# Reshaping a minibinder against G5P

The starting design was a 79-residue minibinder that paired one of its strands with a strand of the target, the putative gamma DNA binding protein G5P.

Target sequence: MNLQNGTYIKGEIRGVKTREVVKRDTGEHFQFYYVVVEDDPVRDKKDIQLSRDAVNAGLYGKLQGLVGRVALIPAYVNSKNNYLSWHYSGVDLPMLTDRPQAQEKAS

Starting binder: SSEDTPEYIEVKYKGKLFMVIKDPETGPVAVAVAFGKENLSVVKLYNLKLKLDGKLTKKKAKKLVKKIYKKYKDEIEAQ

Folding the sequences together gives this model.
């Protein structure tokens, strides 16, 4: 695994989700895809937007398979007009930082 | 099971929280520093391009954190 310099969020993958927006002027439908990550000590959930390239590479479904795992999520923040948005860096799976599920998610 | 997971150790140093990571397969060691001193939820990662023989220990991790802090002090303290 290649560890690139940059910003990462350490957290638990809680799920994936989509958000649909319909442009009022054109009726055009846009789908946005996210991985939902809960940071480890603060338990703050972040929706981290996947790029189109990442979705086309199948990352959304692969991340869904990692729900419950703790990882270093490659992500960067975009701050535009006082809004913060998190964006997934690249198209690769995140580095897992936990042991198998029995320790983290035992029911 | 855990053999797919990199070795890592948390280190507190100079009022900052660090994570030292060793990739078990490819070998490079990285040091990440938290943007806040109390948690690792958001980190800046520095890949040392260094292979570490044997297991990562707390003693080795602290040495690597000192090295990274010395090299990147201004950047680390500005965040």
């Amino acid at each position: 695994m290649n560890l690139q310099n940059g910003t990462y969020i350490k957290g638990e993958i809680r799920g994936v989700k989509t958000r649909e927006v319909v442009k009022r002027d054109t009726g055009e439908h846009f789908q946005f895809y996210y991985v939902v990550v809960e940071d480890d000590p603060v338990r703050d959930k972040k929706d981290i937007q996947l790029s189109r390239d990442a979705v086309n590479a199948g990352l959304y479904g692969k991340l869904q398979g990692l729900v419950g795992r703790v990882a270093l999520i490659p992500a960067y923040v975009n701050s535009k007009n006082n809004y913060l948005s998190w964006h997934y860096s690249g198209v690769d799976l995140p580095m897992l930082t936990d042991r198998p599920q029995a320790q983290e998610k035992a029911s | 099971s855990s053999e797919d997971t990199p070795e890592y150790i948390e280190v507190k140093y100079k009022g900052k929280l660090f994570m030292v990571i060793k990739d078990p397969e490819t070998g490079p060691v990285a040091v990440a520093v938290a943007f806040g001193k109390e948690n690792l939820s958001v980190v800046k990662l520095y890949n040392l391009k260094l292979k570490l023989d044997g297991k990562l220990t707390k003693k080795k991790a602290k040495k690597l954190v000192k090295k990274i802090y010395k090299k990147y002090k201004d950047e680390i303290e500005a965040q």

On the binder's fourth strand, Val43 and Leu45 formed backbone hydrogen bonds with target Tyr8 and Gly6. Binder Ser41 extended that pairing to target Lys10, and binder Asn47 hydrogen-bonded to target Leu3 and Asn5. On its second strand, Met19 and Ile21 lay against target Leu72, while nearer its N-terminus Pro6 and Tyr8 met target Met95 and Thr97.

All structures and outcomes here came from computation, and no affinity was measured. Each candidate was made from, and compared with, the best design so far, called the parent.

## The paired strand and its neighbours

The first candidate changed threonine 5 to asparagine and lysine 44 to leucine. What these swaps did, basically, was reduce predicted binding. Thr5, in the N-terminal loop, had grazed target Leu96 and Asp98, and Lys44 had rested on target Gly6. The candidate could not be placed reliably, so neither swap could be singled out.

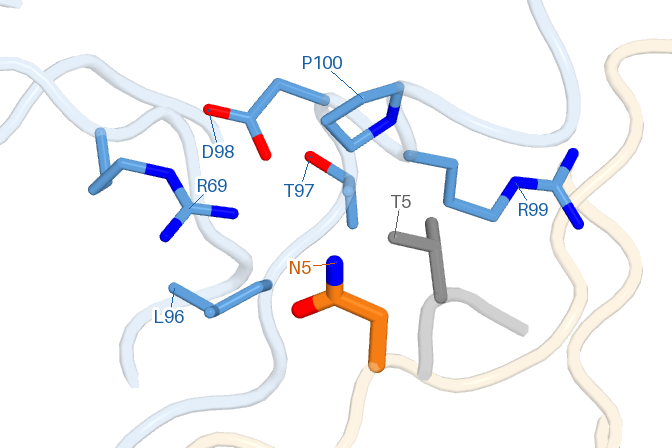
Threonine 5 to asparagine near target Leu96, Asp98 and Arg99, with the old side chain gray, the new one orange and target residues blue. Each close-up shows one of several predicted models, with close polar atoms joined by dashes; a bond that most other predictions lack is treated as absent in the text.

With isoleucine 21 changed to methionine, the binder's modelled hold stayed about the same. Isoleucine had touched target Leu3, Leu72 and Met95, whereas methionine kept only Leu72. This greasy patch apparently tolerated another nonpolar shape, but the parent was retained.

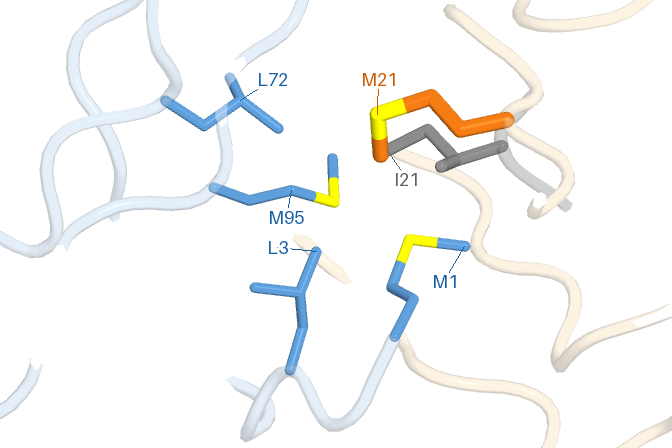
Isoleucine 21 to methionine beside target Leu3, Leu72 and Met95.

For serine 2 to histidine with leucine 45 to arginine, the computed effect was strongly unfavorable. Ser2 had only brushed target Arg99, but Leu45 had nestled against target Leu3 and Tyr8. No dependable pose emerged. A charge in that nonpolar spot was the likelier cause, though it was not tested alone.

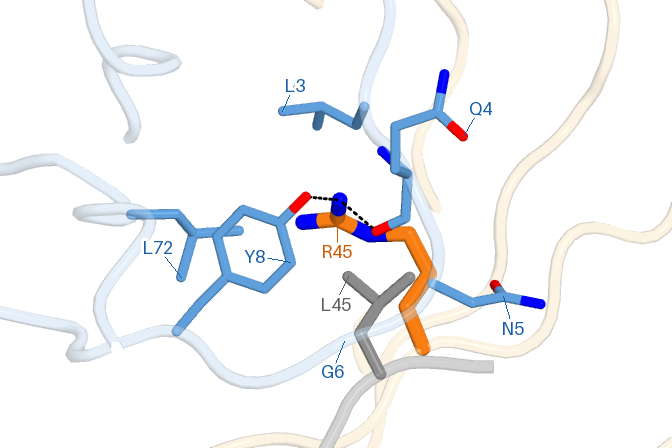
Leucine 45 to arginine among target Leu3, Gly6 and Tyr8.

Changing leucine 40 to proline and valine 43 to tyrosine greatly strengthened predicted binding. Loop residue Leu40 had hardly reached target Lys10, while proline settled against target Pro41 and Val42. Tyr43 kept the backbone bond to target Tyr8, and its packing moved from that residue to Lys10 and Leu72. An aromatic ring can cover both a leucine and the hydrocarbon stem of a lysine, which may have helped, although the swaps shared the credit.

The pose also shifted. Binder Asp4 gained a backbone bond to target Leu96, Pro6 reached target Met1, and Glu10 formed a salt bridge with target Lys10, which binder Met19 no longer touched. This candidate became the parent.

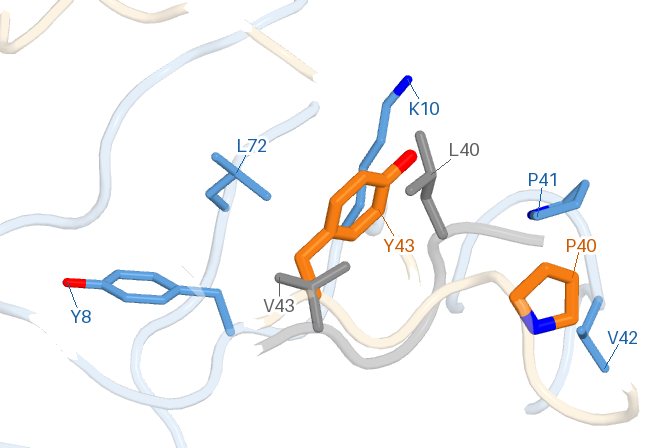
Valine 43 to tyrosine and leucine 40 to proline, with target Tyr8, Lys10, Pro41, Val42 and Leu72.

## The N-terminal loop and the fourth strand

Introduced into the new parent, aspartate 4 to proline impaired modelled binding. Asp4 had leaned on target Met1 and bonded to the backbone of target Leu96, but proline made no lasting contact. Binder Pro6 also lost target Met95, and Glu7 lost target Gln101, suggesting that the loop had loosened.

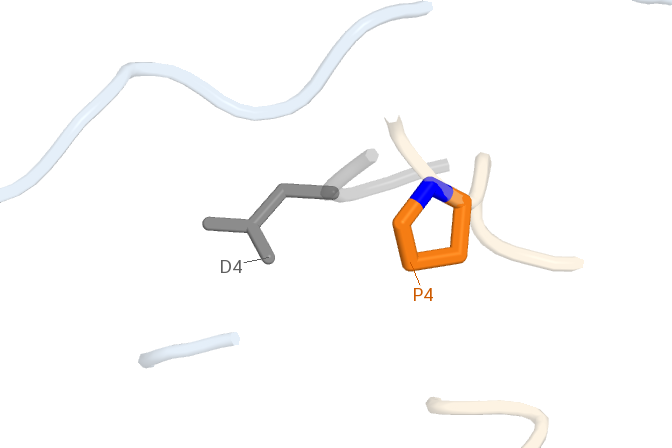
Aspartate 4 to proline, with the old binder laid onto the new pose and no target residue near enough to draw.

The takeaway for proline 6 to glutamine with leucine 45 to isoleucine was that predicted binding deteriorated sharply. Pro6 had sat against target Met1 and Met95, and Leu45 against target Tyr8. The candidate had no trustworthy pose. Losing a rigid, nonpolar ring or moving a branch closer to the paired backbone could each have contributed.

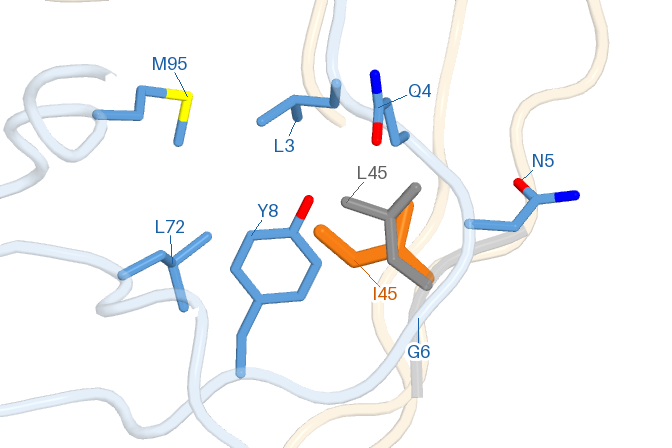
Leucine 45 to isoleucine near target Leu3, Gly6 and Tyr8.

What aspartate 4 to glycine did was cut expected binding steeply. The contacts with target Met1 and Leu96 vanished, as did that of binder Glu7 with target Gln101. Both rigid proline and flexible glycine had now lost the backbone bond, so aspartate probably favored a loop shape that allowed it.

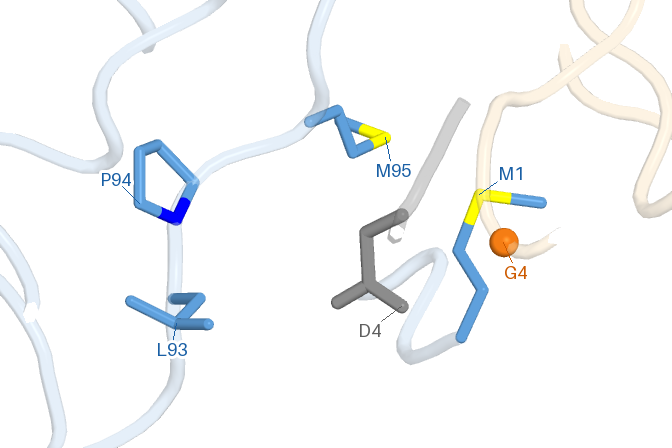
Aspartate 4 to glycine, with target Met1, Leu93, Pro94 and Met95.

Once leucine 45 was changed to tryptophan, the binder's computed hold loosened drastically. Leucine had bonded to the backbone of target Gly6 and packed against target Tyr8, whereas the tryptophan candidate found no convincing placement. As this swap came alone, it suggested that nonpolar character was not enough and that the large ring did not fit.

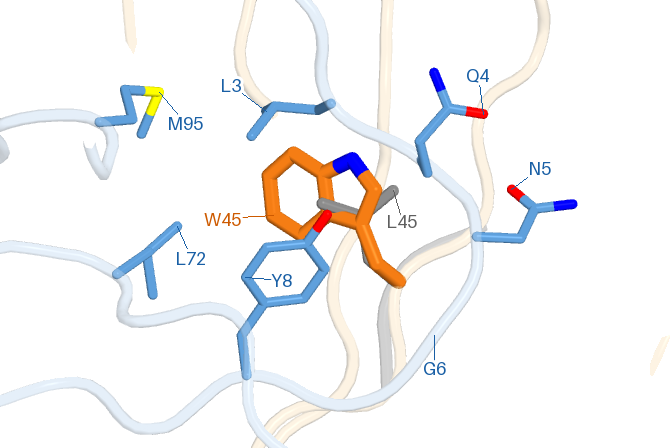
Leucine 45 to tryptophan among target Leu3, Gly6, Tyr8 and Leu72.

## Around the rim of the interface

For lysine 22 to arginine with tyrosine 46 to asparagine, the predicted effect was highly unfavorable. These strand residues had only skimmed target Met1 and Asn5, respectively, yet the candidate could not be positioned with confidence. Such faint contacts did not explain the loss.

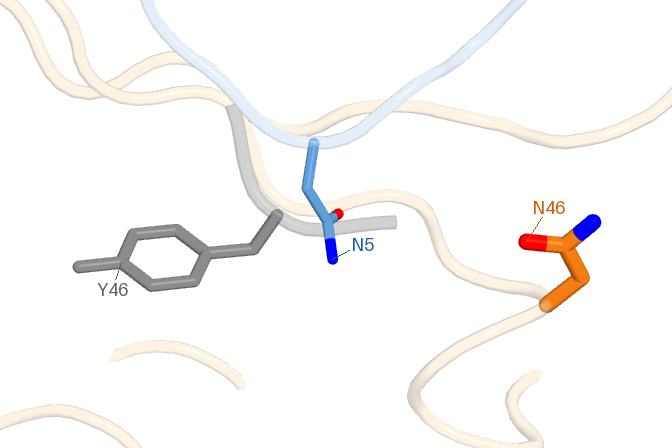
Tyrosine 46 to asparagine near target Asn5, with the variant laid onto the parent's pose.

Changing asparagine 39 to aspartate and leucine 45 to methionine greatly weakened modelled binding. Binder Asn39, in a loop, had just reached target Val42. The aspartate formed a salt bridge with target Lys46 but also came close to the like charge of target Asp39. Met45 preserved leucine's contacts with target Gly6 and Tyr8, and binder Ile21 and Val42 gained target Leu3 and Trp86, respectively. Repulsion may have outweighed these additions, though methionine could not be cleared.

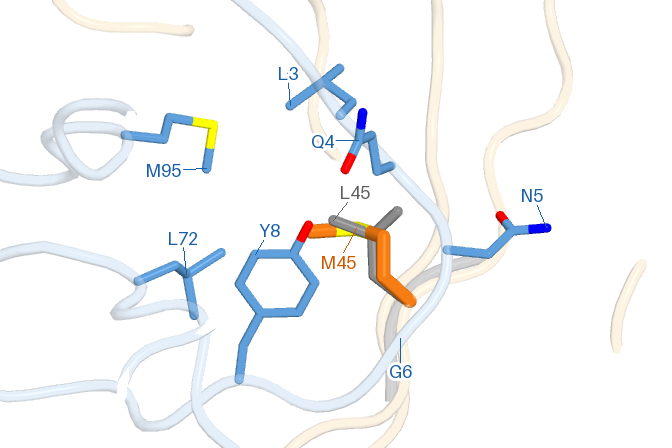
Leucine 45 to methionine beside target Leu3, Gly6 and Tyr8.

Brought into the parent together, tyrosine 8 to serine and asparagine 47 to leucine severely impaired predicted binding. Binder Tyr8 had packed against target Thr97 and hydrogen-bonded to its backbone, while Asn47 had bonded to target Leu3 and Asn5. No reliable pose remained. Serine lacks tyrosine's reach and leucine lacks a polar side chain, so either could have removed an anchor.

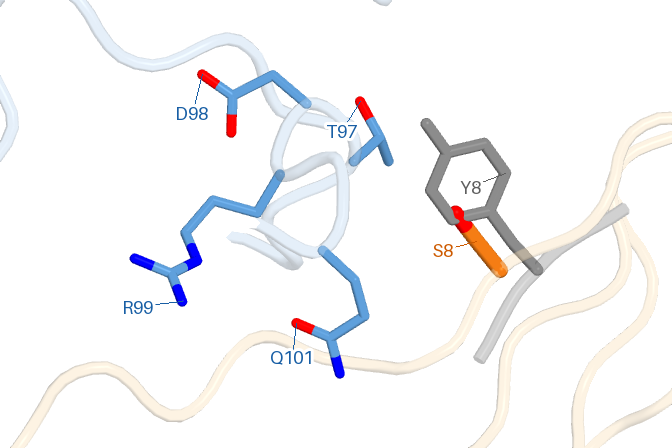
Tyrosine 8 to serine near target Thr97, Asp98, Arg99 and Gln101.

With glutamate 7 to histidine and isoleucine 21 to tyrosine, the upshot was much poorer computed binding. Position 7, on the first strand, traded target Gln101 for Pro100 and a hydrogen bond to the backbone of Leu96. Tyr21 kept target Met95 and added Leu3. The pose shifted, bringing binder Tyr8 and Met19 to target Lys10 and binder Ser41 to target Asp40. However, binder Asp4 lost its bond to Leu96, and Pro6 left both target methionines. The new contacts seemingly could not compensate for the dislodged loop.

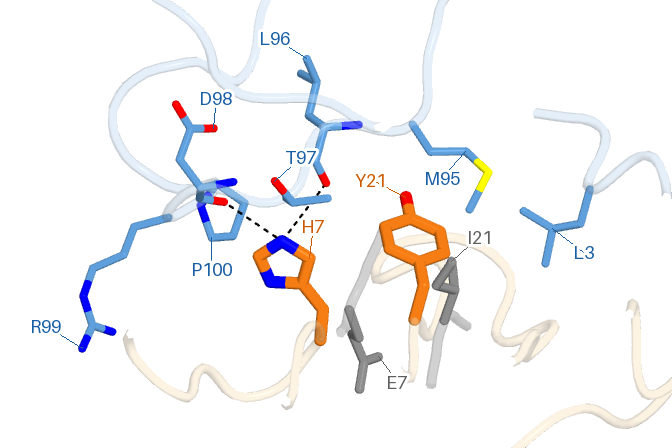
Isoleucine 21 to tyrosine and glutamate 7 to histidine, with target Leu3, Met95, Leu96 and Pro100.

Proline 24 to tyrosine, in essence, reduced predicted binding by a wide margin. This loop proline had scarcely met target Met1, and tyrosine found no stable partner. The pose moved, and binder Asp4, Pro6 and Glu7 lost contacts with target Leu96, Met1 and Gln101, respectively. Proline may have mattered more for shaping its loop than for touching the target.

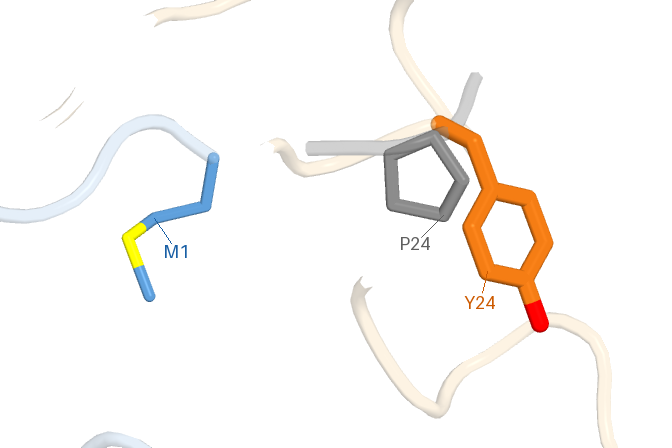
Proline 24 to tyrosine near target Met1.

## Side chains near target Leu96, Leu72 and Tyr8

With threonine 5 changed to valine, the binder's modelled hold tightened. Threonine had lain against target Arg99, whereas valine turned to target Leu96. The swap replaced a hydroxyl with a methyl group at nearly the same size, which plausibly suited a leucine neighbour. This candidate became the parent.

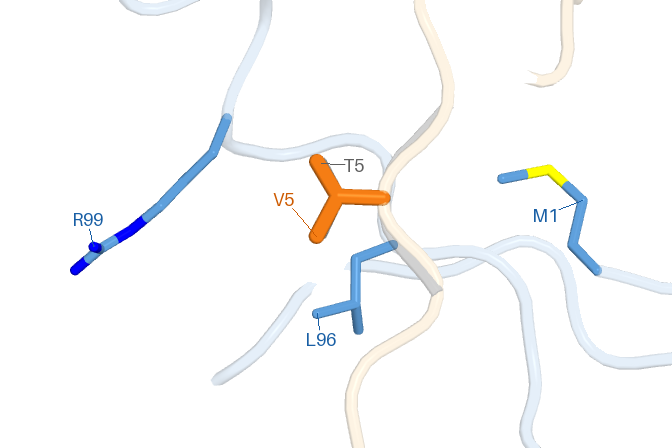
Threonine 5 to valine, with target Met1, Leu96 and Arg99.

For isoleucine 21 to leucine with lysine 44 to arginine, the predicted effect was favorable. Position 21 moved its packing from target Met95 to Leu72. Arg44 kept the positive charge and rested on target Gly6, which lysine had only grazed in the parent. Either adjustment might have improved the fit, and both were carried forward.

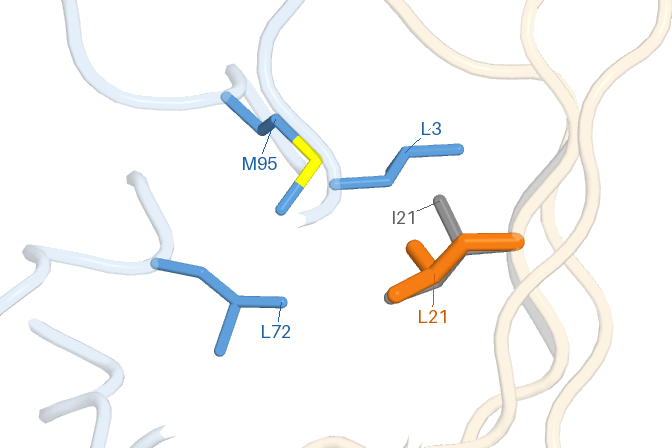
Isoleucine 21 to leucine beside target Leu3, Leu72 and Met95.

Changing leucine 45 to isoleucine, this time alone, weakened computed binding, and the parent was kept. Isoleucine retained the bond to target Gly6 and the packing on target Tyr8, but binder Asp23 lost its hydrogen bond to the backbone of target Met1. The different branching may have nudged the neighbouring structure.

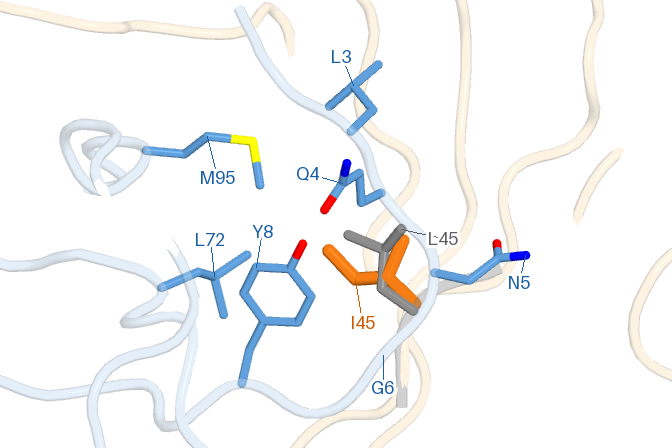
Leucine 45 to isoleucine among target Leu3, Gly6, Tyr8 and Leu72.

## What this target asks of a binder

The best design carried Val5, Leu21, Pro40, Tyr43 and Arg44. Its interface was modelled with confidence, and its predicted binding was far better than that of the start.

Final binder: SSEDVPEYIEVKYKGKLFMVLKDPETGPVAVAVAFGKENPSVYRLYNLKLKLDGKLTKKKAKKLVKKIYKKYKDEIEAQ

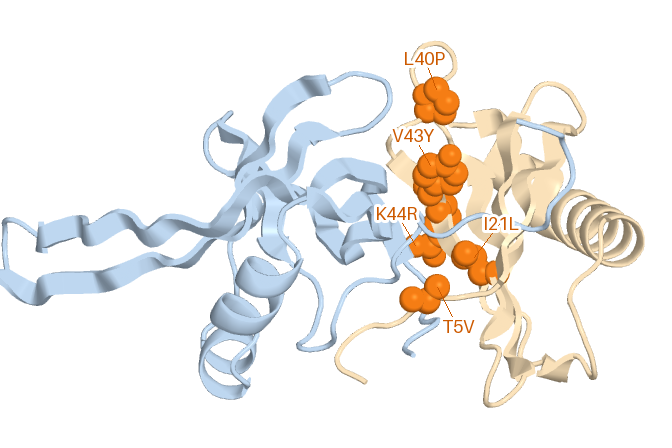
The final complex, with the target pale blue, the binder pale orange and the side chains that differ from the start as orange spheres.

The predictions favored a binder strand paired with target Gly6, Tyr8 and Lys10 through positions 45, 43 and 41, with Asn47 bonding at its end. Leucine was preferred at 45, where every candidate with a replacement fared worse. Tyr43 over target Lys10 and Leu72 was favored together with Pro40, as was Leu21 against Leu72 together with Arg44.

They also favored an N-terminal segment lying along the target's Met95 to Thr97 stretch, with Asp4 making a backbone bond and a small nonpolar Val5 against Leu96. Binder Pro6 and Tyr8 packed alongside, and Glu3 and Glu10 formed salt bridges with target Arg69 and Lys10.

The clearest things to avoid were tryptophan or isoleucine at 45, glycine or proline at 4, and tyrosine in place of Pro24. Paired swaps also cast doubt on a charge at 45, a bulky ring at 21, an acid near target Asp39, and giving up binder Pro6, Tyr8, Tyr46 or Asn47.